# Tuning a nanobody against a helix end on dCTP deaminase

The end of a helix is an awkward thing to bind. At this site on a eukaryotic dCTP deaminase, a nanobody has to cover small side chains and satisfy exposed backbone groups, all while accommodating the lysines and glutamates around them.

Target sequence: MSVLSRDEILKSLASGEIKITPGYEEKSIGAASIDLTLSNEFRVFKKRDNNDTIIVSESINYQDFSDFSLLKEGERFILEPGHMCLGITEETIELSPKLCGLLEGRSRFARMGLFVHISAGFMNPGIKNRQVLEIFNASSNRLELVPGTKICQFVFMELKGTAVYHGRFENNKL

Starting nanobody: EVQLVESGGGVVQPGGSLRLSCVASRIIVSRKNMAWYRQTPGNQRDWLATIFKSGLLVYADSVKGRFTVSRDNAKNTVYLQMNSLRPEDTALYYCRDNNDDYWGQGTLVTVSS

Predicted complex (target, then binder):
């Protein structure tokens, strides 16, 4: 399994083994990744009543713990210190069955205490979805998240062997 | 409606050259990533080359050095220059708008030994 360099990312885009909708800027393609754009769609985690204890199980619906928030043009999302939100990329990433991916934060934001996509970074072969972002403010300051920011990066990897991904068109939604 | 019309196919001897053209209507080729593919009977279409809207050129390893993609924005046309043709290059050649998934009808190239 190997990480695609810039030239290999370009070949995969050129051949259609990677598709990015609605598009991408060539300058967003780095040495071995492509930067992705924060949209105006968020989920805000809600405080539950009393001393609620949540039993973690496979049947849990994560949307039960947060509220959807759509920002108007010019609005910014305020993320309090020590709090988390969900965001989502503007881009839809479609991978051929021969490619998988890793969604990563960018060091420029991590070094100011903004952790982008802290967990669950692996992207299965054959996906066609927008990328949900787990965003955490580890700083002591309120942070304003601005839609349109190149907030994260996507690393493409060749799959060695064959894998059948169950639930291929399962929606990635907030 | 979008149309991509390929032309320039024909019969050539091994080592020969052909220039294929793809004339587009209802899209502007300079605003799209335009690509060439080919297909032999019973096989999937093989990607050959793409010209990105930026002008960046990317080639499949199998044709690098022999094939050149270009475009003429004034004529809204994409070209594929094929040199040093081999019998293995015999195929139906397609032009594609890779952004919007529009395909042409294809032009046949036959390299007879």
């Amino acid at each position: 399994m190997s990480v695609l360099s810039r030239d290999e990312i370009l070949k995969s885009l050129a051949s259609g083994e990677i598709k990015i909708t609605p598009g991408y800027e060539e300058k967003s393609i780095g040495a071995a990744s492509i930067d992705l754009t924060l949209s105006n769609e968020f989920r805000v985690f809600k405080k539950r009543d009393n001393n609620d204890t949540i039993i973690v199980s496979e049947s849990i619906n994560y949307q039960d713990f947060s509220d959807f928030s759509l920002l108007k043009e010019g609005e910014r999302f305020i993320l309090e210190p020590g709090h988390m939100c969900l965001g989502i990329t503007e881009e839809t990433i479609e991978l051929s069955p021969k490619l998988c991916g890793l969604l990563e934060g960018r060091s420029r934001f991590a070094r100011m205490g903004l952790f982008v996509h802290i967990s669950a970074g692996f992207m299965n072969p054959g996906i066609k979805n927008r990328q949900v972002l787990e965003i955490f403010n580890a700083s002591s300051n309120r942070l304003e998240l601005v839609p349109g920011t190149k907030i994260c990066q996507f690393v493409f990897m060749e799959l060695k062997g064959t894998a059948v991904y169950h639930g291929r068109f399962e929606n990635n939604k907030l | 409606e979008v149309q991509l019309v390929e032309s320039g196919g024909g019969v050539v001897q091994p080592g020969g050259s052909l220039r294929l053209s793809c004339v587009a209507s209802r899209i502007i080729v300079s605003r799209k990533n335009m690509a060439w593919y080919r297909q032999t009977p019973g096989n999937q279409r093989d990607w050959l080359a793409t010209i990105f809207k930026s002008g960046l050129l990317v080639y499949a390893d199998s044709v690098k050095g022999r094939f050149t993609v270009s475009r003429d924005n004034a004529k809204n046309t994409v070209y594929l220059q094929m040199n040093s043709l081999r019998p293995e290059d015999t195929a139906l050649y397609y032009c594609r708008d890779n952004n919007d998934d529009y395909w042409g009808q294809g032009t046949l190239v036959t390299v007879s030994s």

All structures and binding changes here come from computational prediction, not measurement.

The starting design is the first baseline. Its W47, T50 and N98 hydrogen-bond to the backbone of target A14, while its F52 and V58 pack against that alanine. Farther out, binder S54 hydrogen-bonds to target E26, and binder D61 and D101 form salt bridges with target K11 and K19, respectively.

## N33R and T50E

Combining N33R in CDR1 with T50E in CDR2 is computed to be strongly unfavorable. Binder N33 only grazes target Y24, whereas T50 sits against target A14. The variant has no reliable placement. Crowding the helix with long, charged side chains is a plausible cause, but neither mutation is tested alone.

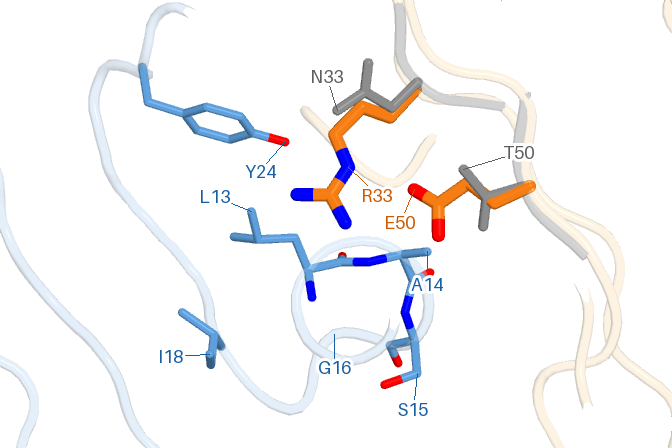
N33R and T50E overlaid on the baseline pose, with old side chains gray, new ones orange and target residues, including A14 and Y24, blue. Each close-up shows one of several predicted models, with close polar atoms joined by dashes; the text follows the consensus of the predictions, so the two can differ.

## T50S and N98D

With T50S and the CDR3 mutation N98D, computed binding goes down sharply. Both original residues hydrogen-bond to the target A14 backbone. The new pose is uncertain, but serine lacks a methyl for packing and aspartate cannot donate to a carbonyl, so either could hurt.

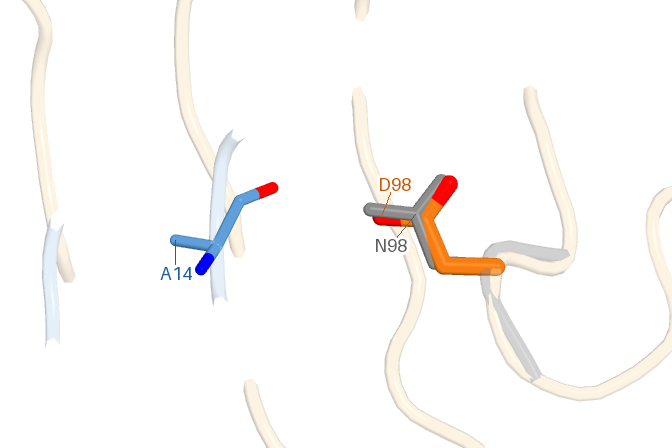
N98D overlaid on the baseline pose beside target A14.

## F52L and V58T

The CDR2 pair F52L and V58T is computed to be highly unfavorable. In the baseline, these positions cover target K11, L13 and A14. No dependable pose emerges, perhaps because a smaller residue and a more polar one weaken that cover.

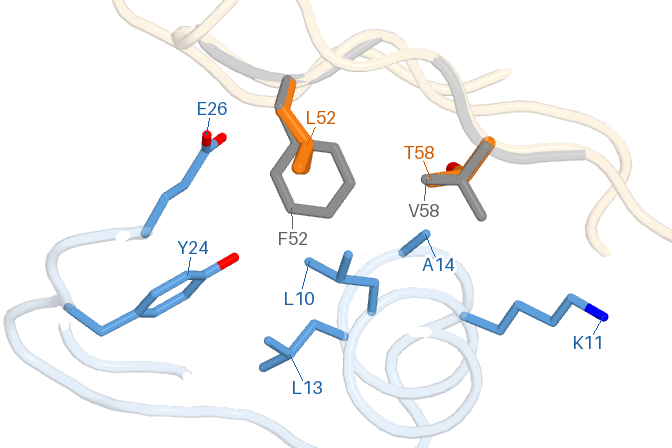
F52L and V58T superimposed on the baseline pose near target K11, L13 and A14.

## L56Y

Computed binding goes down with L56Y in CDR2. The leucine lies at the rim, just brushing target L10 and E26. A bulky ring may fit poorly there, though the variant's placement is too uncertain to tell.

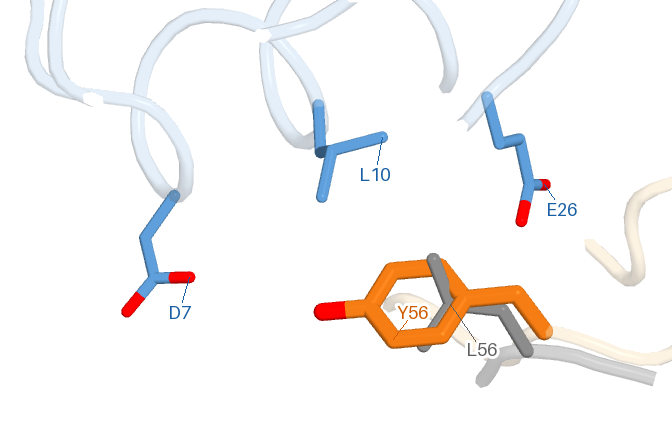
L56Y with target D7, L10 and E26.

## L56D and D101N

L56D with D101N in CDR3 brings a large fall in computed binding. The resulting pose is unreliable, but the baseline suggests an electrostatic cost: aspartate would sit near the acidic target E26, and asparagine cannot keep the salt bridge to target K19.

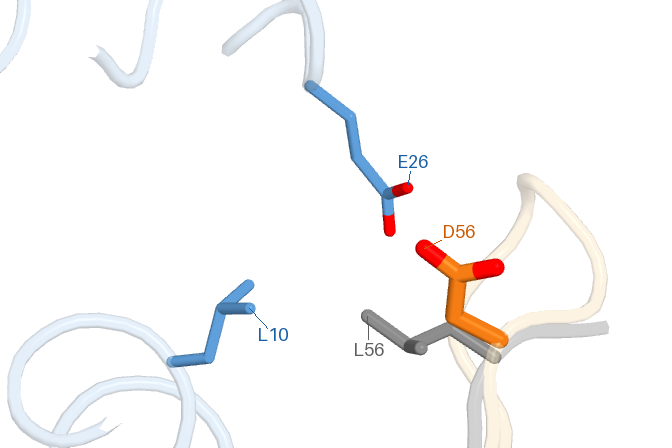
L56D beside target L10 and E26.

## L56G

L56G is computed to be very unfavorable. The leucine's slight contact with target L10 and E26 does not explain so large an effect, and there is no trustworthy new pose. Glycine may make CDR2 too flexible.

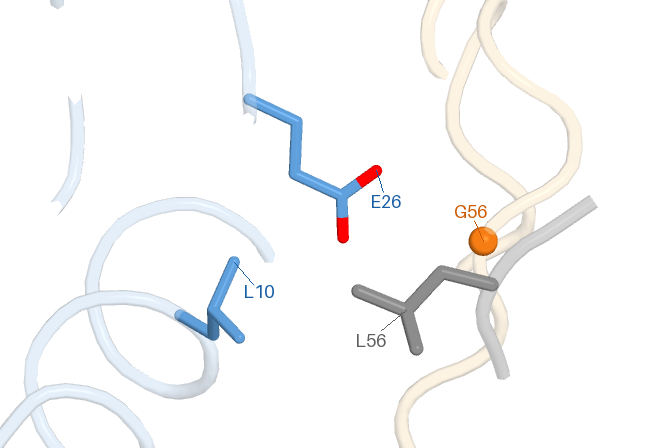
L56G near target L10 and E26.

## V58L

V58L sends computed binding steeply down. The valine rests against target K11 and A14, while the leucine variant cannot be placed with confidence. Both residues are hydrophobic, so the likely issue is shape, since leucine reaches farther and lacks valine's beta branch.

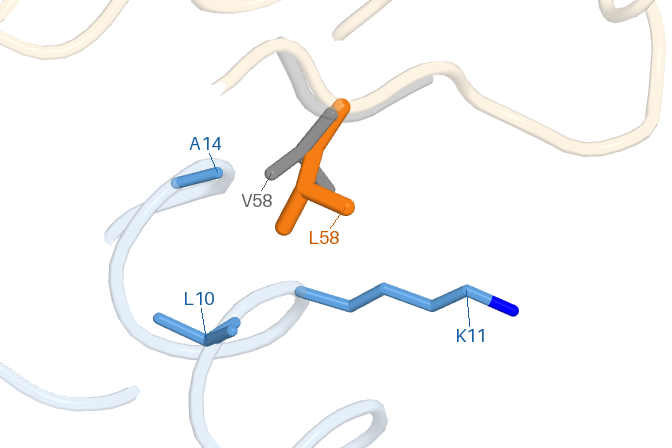
V58L laid over the baseline pose with target L10, K11 and A14.

## L56F and N98E

Together, L56F and N98E are computed to be strongly unfavorable. A ring replaces the rim leucine, and an acid replaces the amide bonded to the target A14 backbone. The pose is unresolved, though losing a hydrogen-bond donor would fit the N98D variant too.

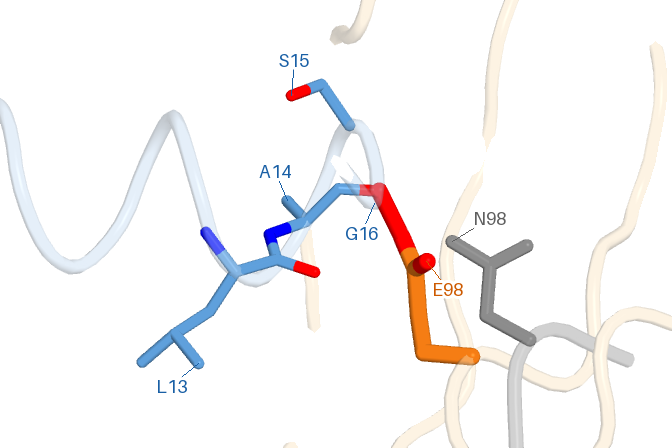
N98E beside target L13, A14, S15 and G16.

## F52V and S54I

Computed binding drops heavily with F52V and S54I in CDR2. Valine probably cannot match phenylalanine's reach toward target L13 and A14, and isoleucine has no hydroxyl to offer target E26. The model settles on no clear pose, and either loss could be responsible.

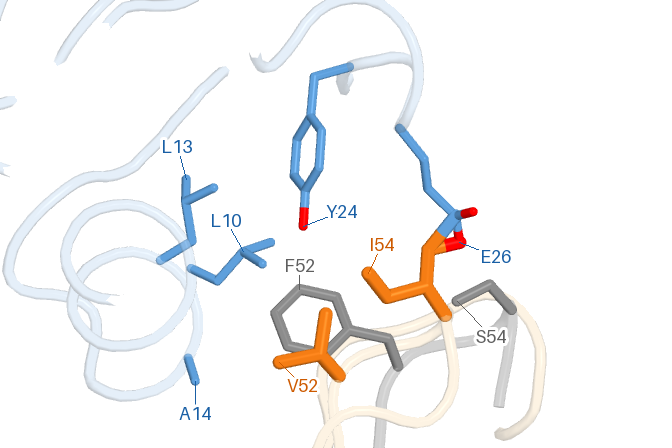
F52V and S54I near target L13, A14 and E26.

## D101E

D101E leaves computed binding essentially unchanged. Glutamate keeps the salt bridge to target K19 but comes near the like-charged target E94. Binder F52 and L56 gain packing against target Y24 and E26, respectively. These effects may cancel, and the mutation is not kept.

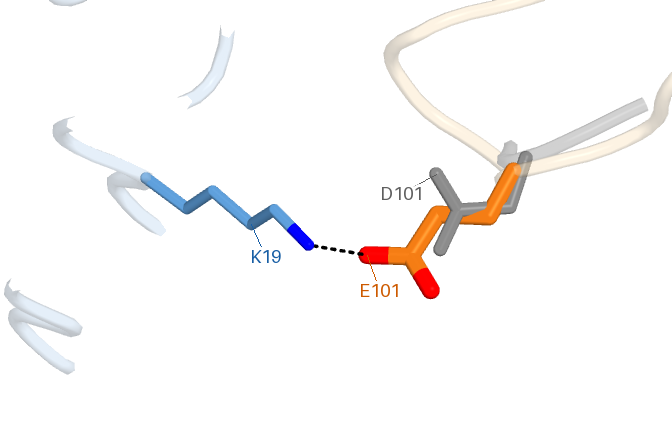
D101E with target K19.

## T50V and L56I

T50V plus L56I is computed to be very unfavorable. Valine mimics threonine's shape but lacks the hydroxyl that bonds to the target A14 backbone. That is a tempting explanation, but no reliable pose supports it, and the altered branching at binder position 56 could also matter.

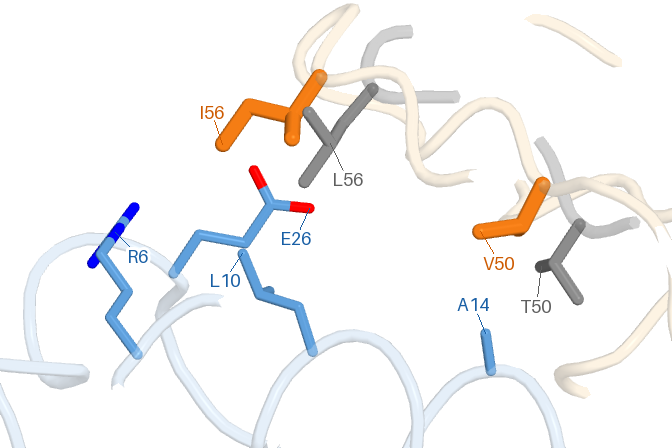
T50V and L56I with target R6, L10, A14 and E26.

## F52M and N99T

With F52M and the CDR3 mutation N99T, computed binding goes up. Methionine preserves the packing on target L13 and A14, and threonine lightly touches target K19, where asparagine has no consistent contact.

Nearby, binder N98 gains a hydrogen bond to the target S15 backbone, and its own backbone bonds to target K19. Binder W47 loses its bond to target A14 but packs against target K11. A flexible methionine may let the loops settle differently, although the credit cannot be divided. Both mutations enter the baseline.

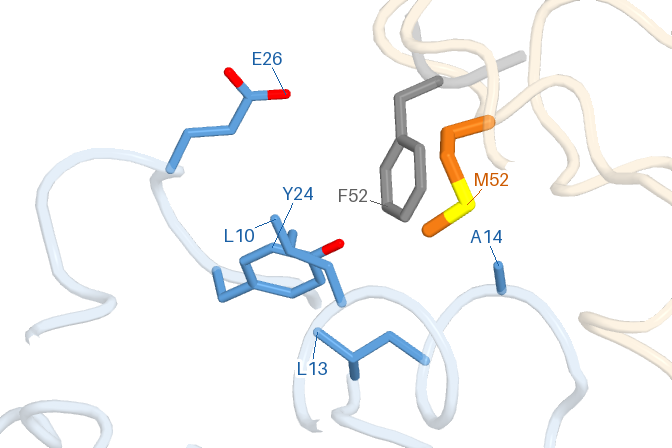
F52M among target L10, L13, A14, Y24 and E26.

## D100R

On this new baseline, D100R in CDR3 is computed to be highly unfavorable. Neither side chain makes lasting contact with the target, yet the backbone of binder N98 loses its hydrogen bond to target K19. The charge reversal may act indirectly, by shifting the loop.

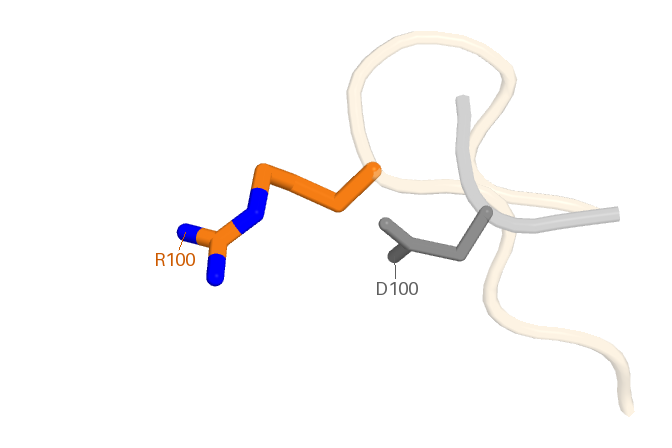
D100R, with no target residue close enough to draw.

## N98Q and D100R

Pairing N98Q with D100R is computed to be favorable. Glutamine keeps the bond to the target A14 backbone but gives up those to target S15 and K19, while arginine still has no steady partner.

Elsewhere, binder N33 gains a hydrogen bond to target Y24, binder K53 bonds to that tyrosine's backbone, and binder W47 recovers its bond to target A14. Target K11 loses its contacts with binder W47 and D61, and target L13 its packing with binder M52.

Since D100R alone lowers computed binding, N98Q makes the difference here, perhaps because a longer amide lets the nanobody shift while holding the helix end. Whether arginine contributes is unknown. Both mutations carry forward.

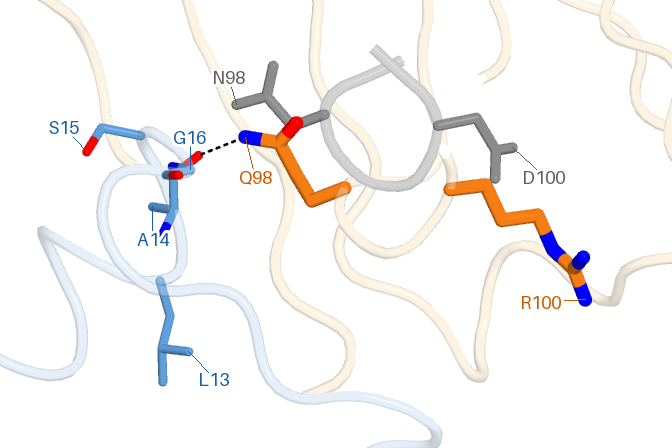
N98Q and D100R with target L13, A14, S15 and G16.

## N33D

Computed binding rises with N33D. Aspartate retains the hydrogen bond to target Y24 and now packs against it too, plausibly because a carboxylate is a good acceptor for the tyrosine hydroxyl. Binder T99 gains packing on target P22, while binder S54 and L56 lose theirs on target E26 and L10. N33D joins the baseline.

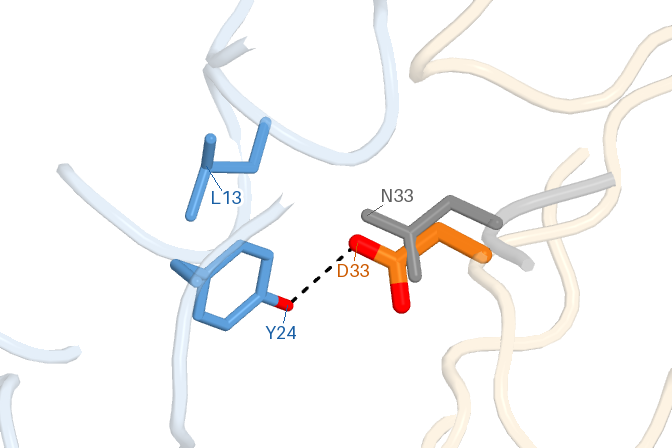
N33D beside target L13 and Y24.

## A35W

A35W in CDR1 is computed to be strongly unfavorable. The original alanine only just reaches target A14, but light contact need not mean spare room. The variant has no convincing pose, possibly because the indole obstructs the helix, and it is dropped.

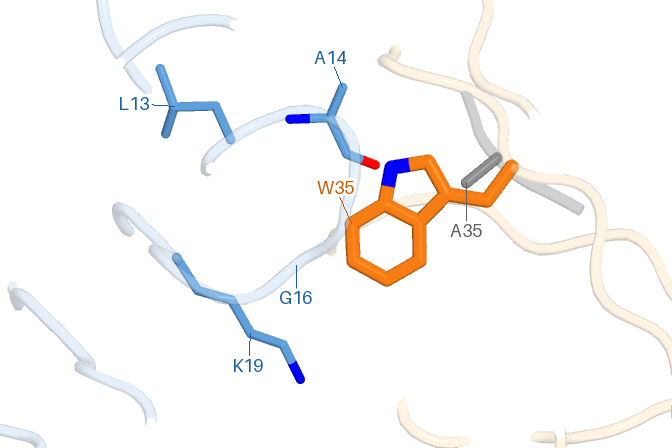
A35W with target L13, A14, G16 and K19.

## The design with N33D, F52M, N98Q, N99T and D100R

The best design carries these five mutations. Its computed binding is far above that of the start, and its interface is predicted with confidence.

Final sequence: EVQLVESGGGVVQPGGSLRLSCVASRIIVSRKDMAWYRQTPGNQRDWLATIMKSGLLVYADSVKGRFTVSRDNAKNTVYLQMNSLRPEDTALYYCRDQTRDYWGQGTLVTVSS

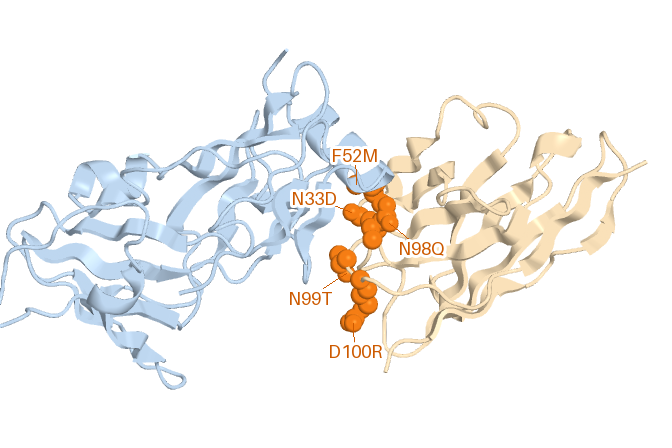
The final complex, with the target pale blue, the binder pale orange and side chains that differ from the start as orange spheres.

## What this target wants

The predictions favor neutral hydrogen-bond donors around the backbone of target A14, supplied by binder W47, T50 and Q98. They also favor closely fitted hydrophobic cover, with binder M52 against target L10 and A14 and a compact valine at binder position 58.

Along the target's adjoining loop, binder D33 and K53 hold Y24, while binder T99 packs on P22 and bonds through its backbone to T21. An acid at binder position 101 pairs with a target lysine, K19 at the start and K128 in the final model.

The predictions argue against a large ring at binder position 35, leucine at 58, and replacing L56 despite its light contact. Variants that replace binder T50 or put an acid at 98 also fare badly, though always alongside another mutation. Arginine at binder position 100 is favored only in combination with Q98, so judge it together with its loop.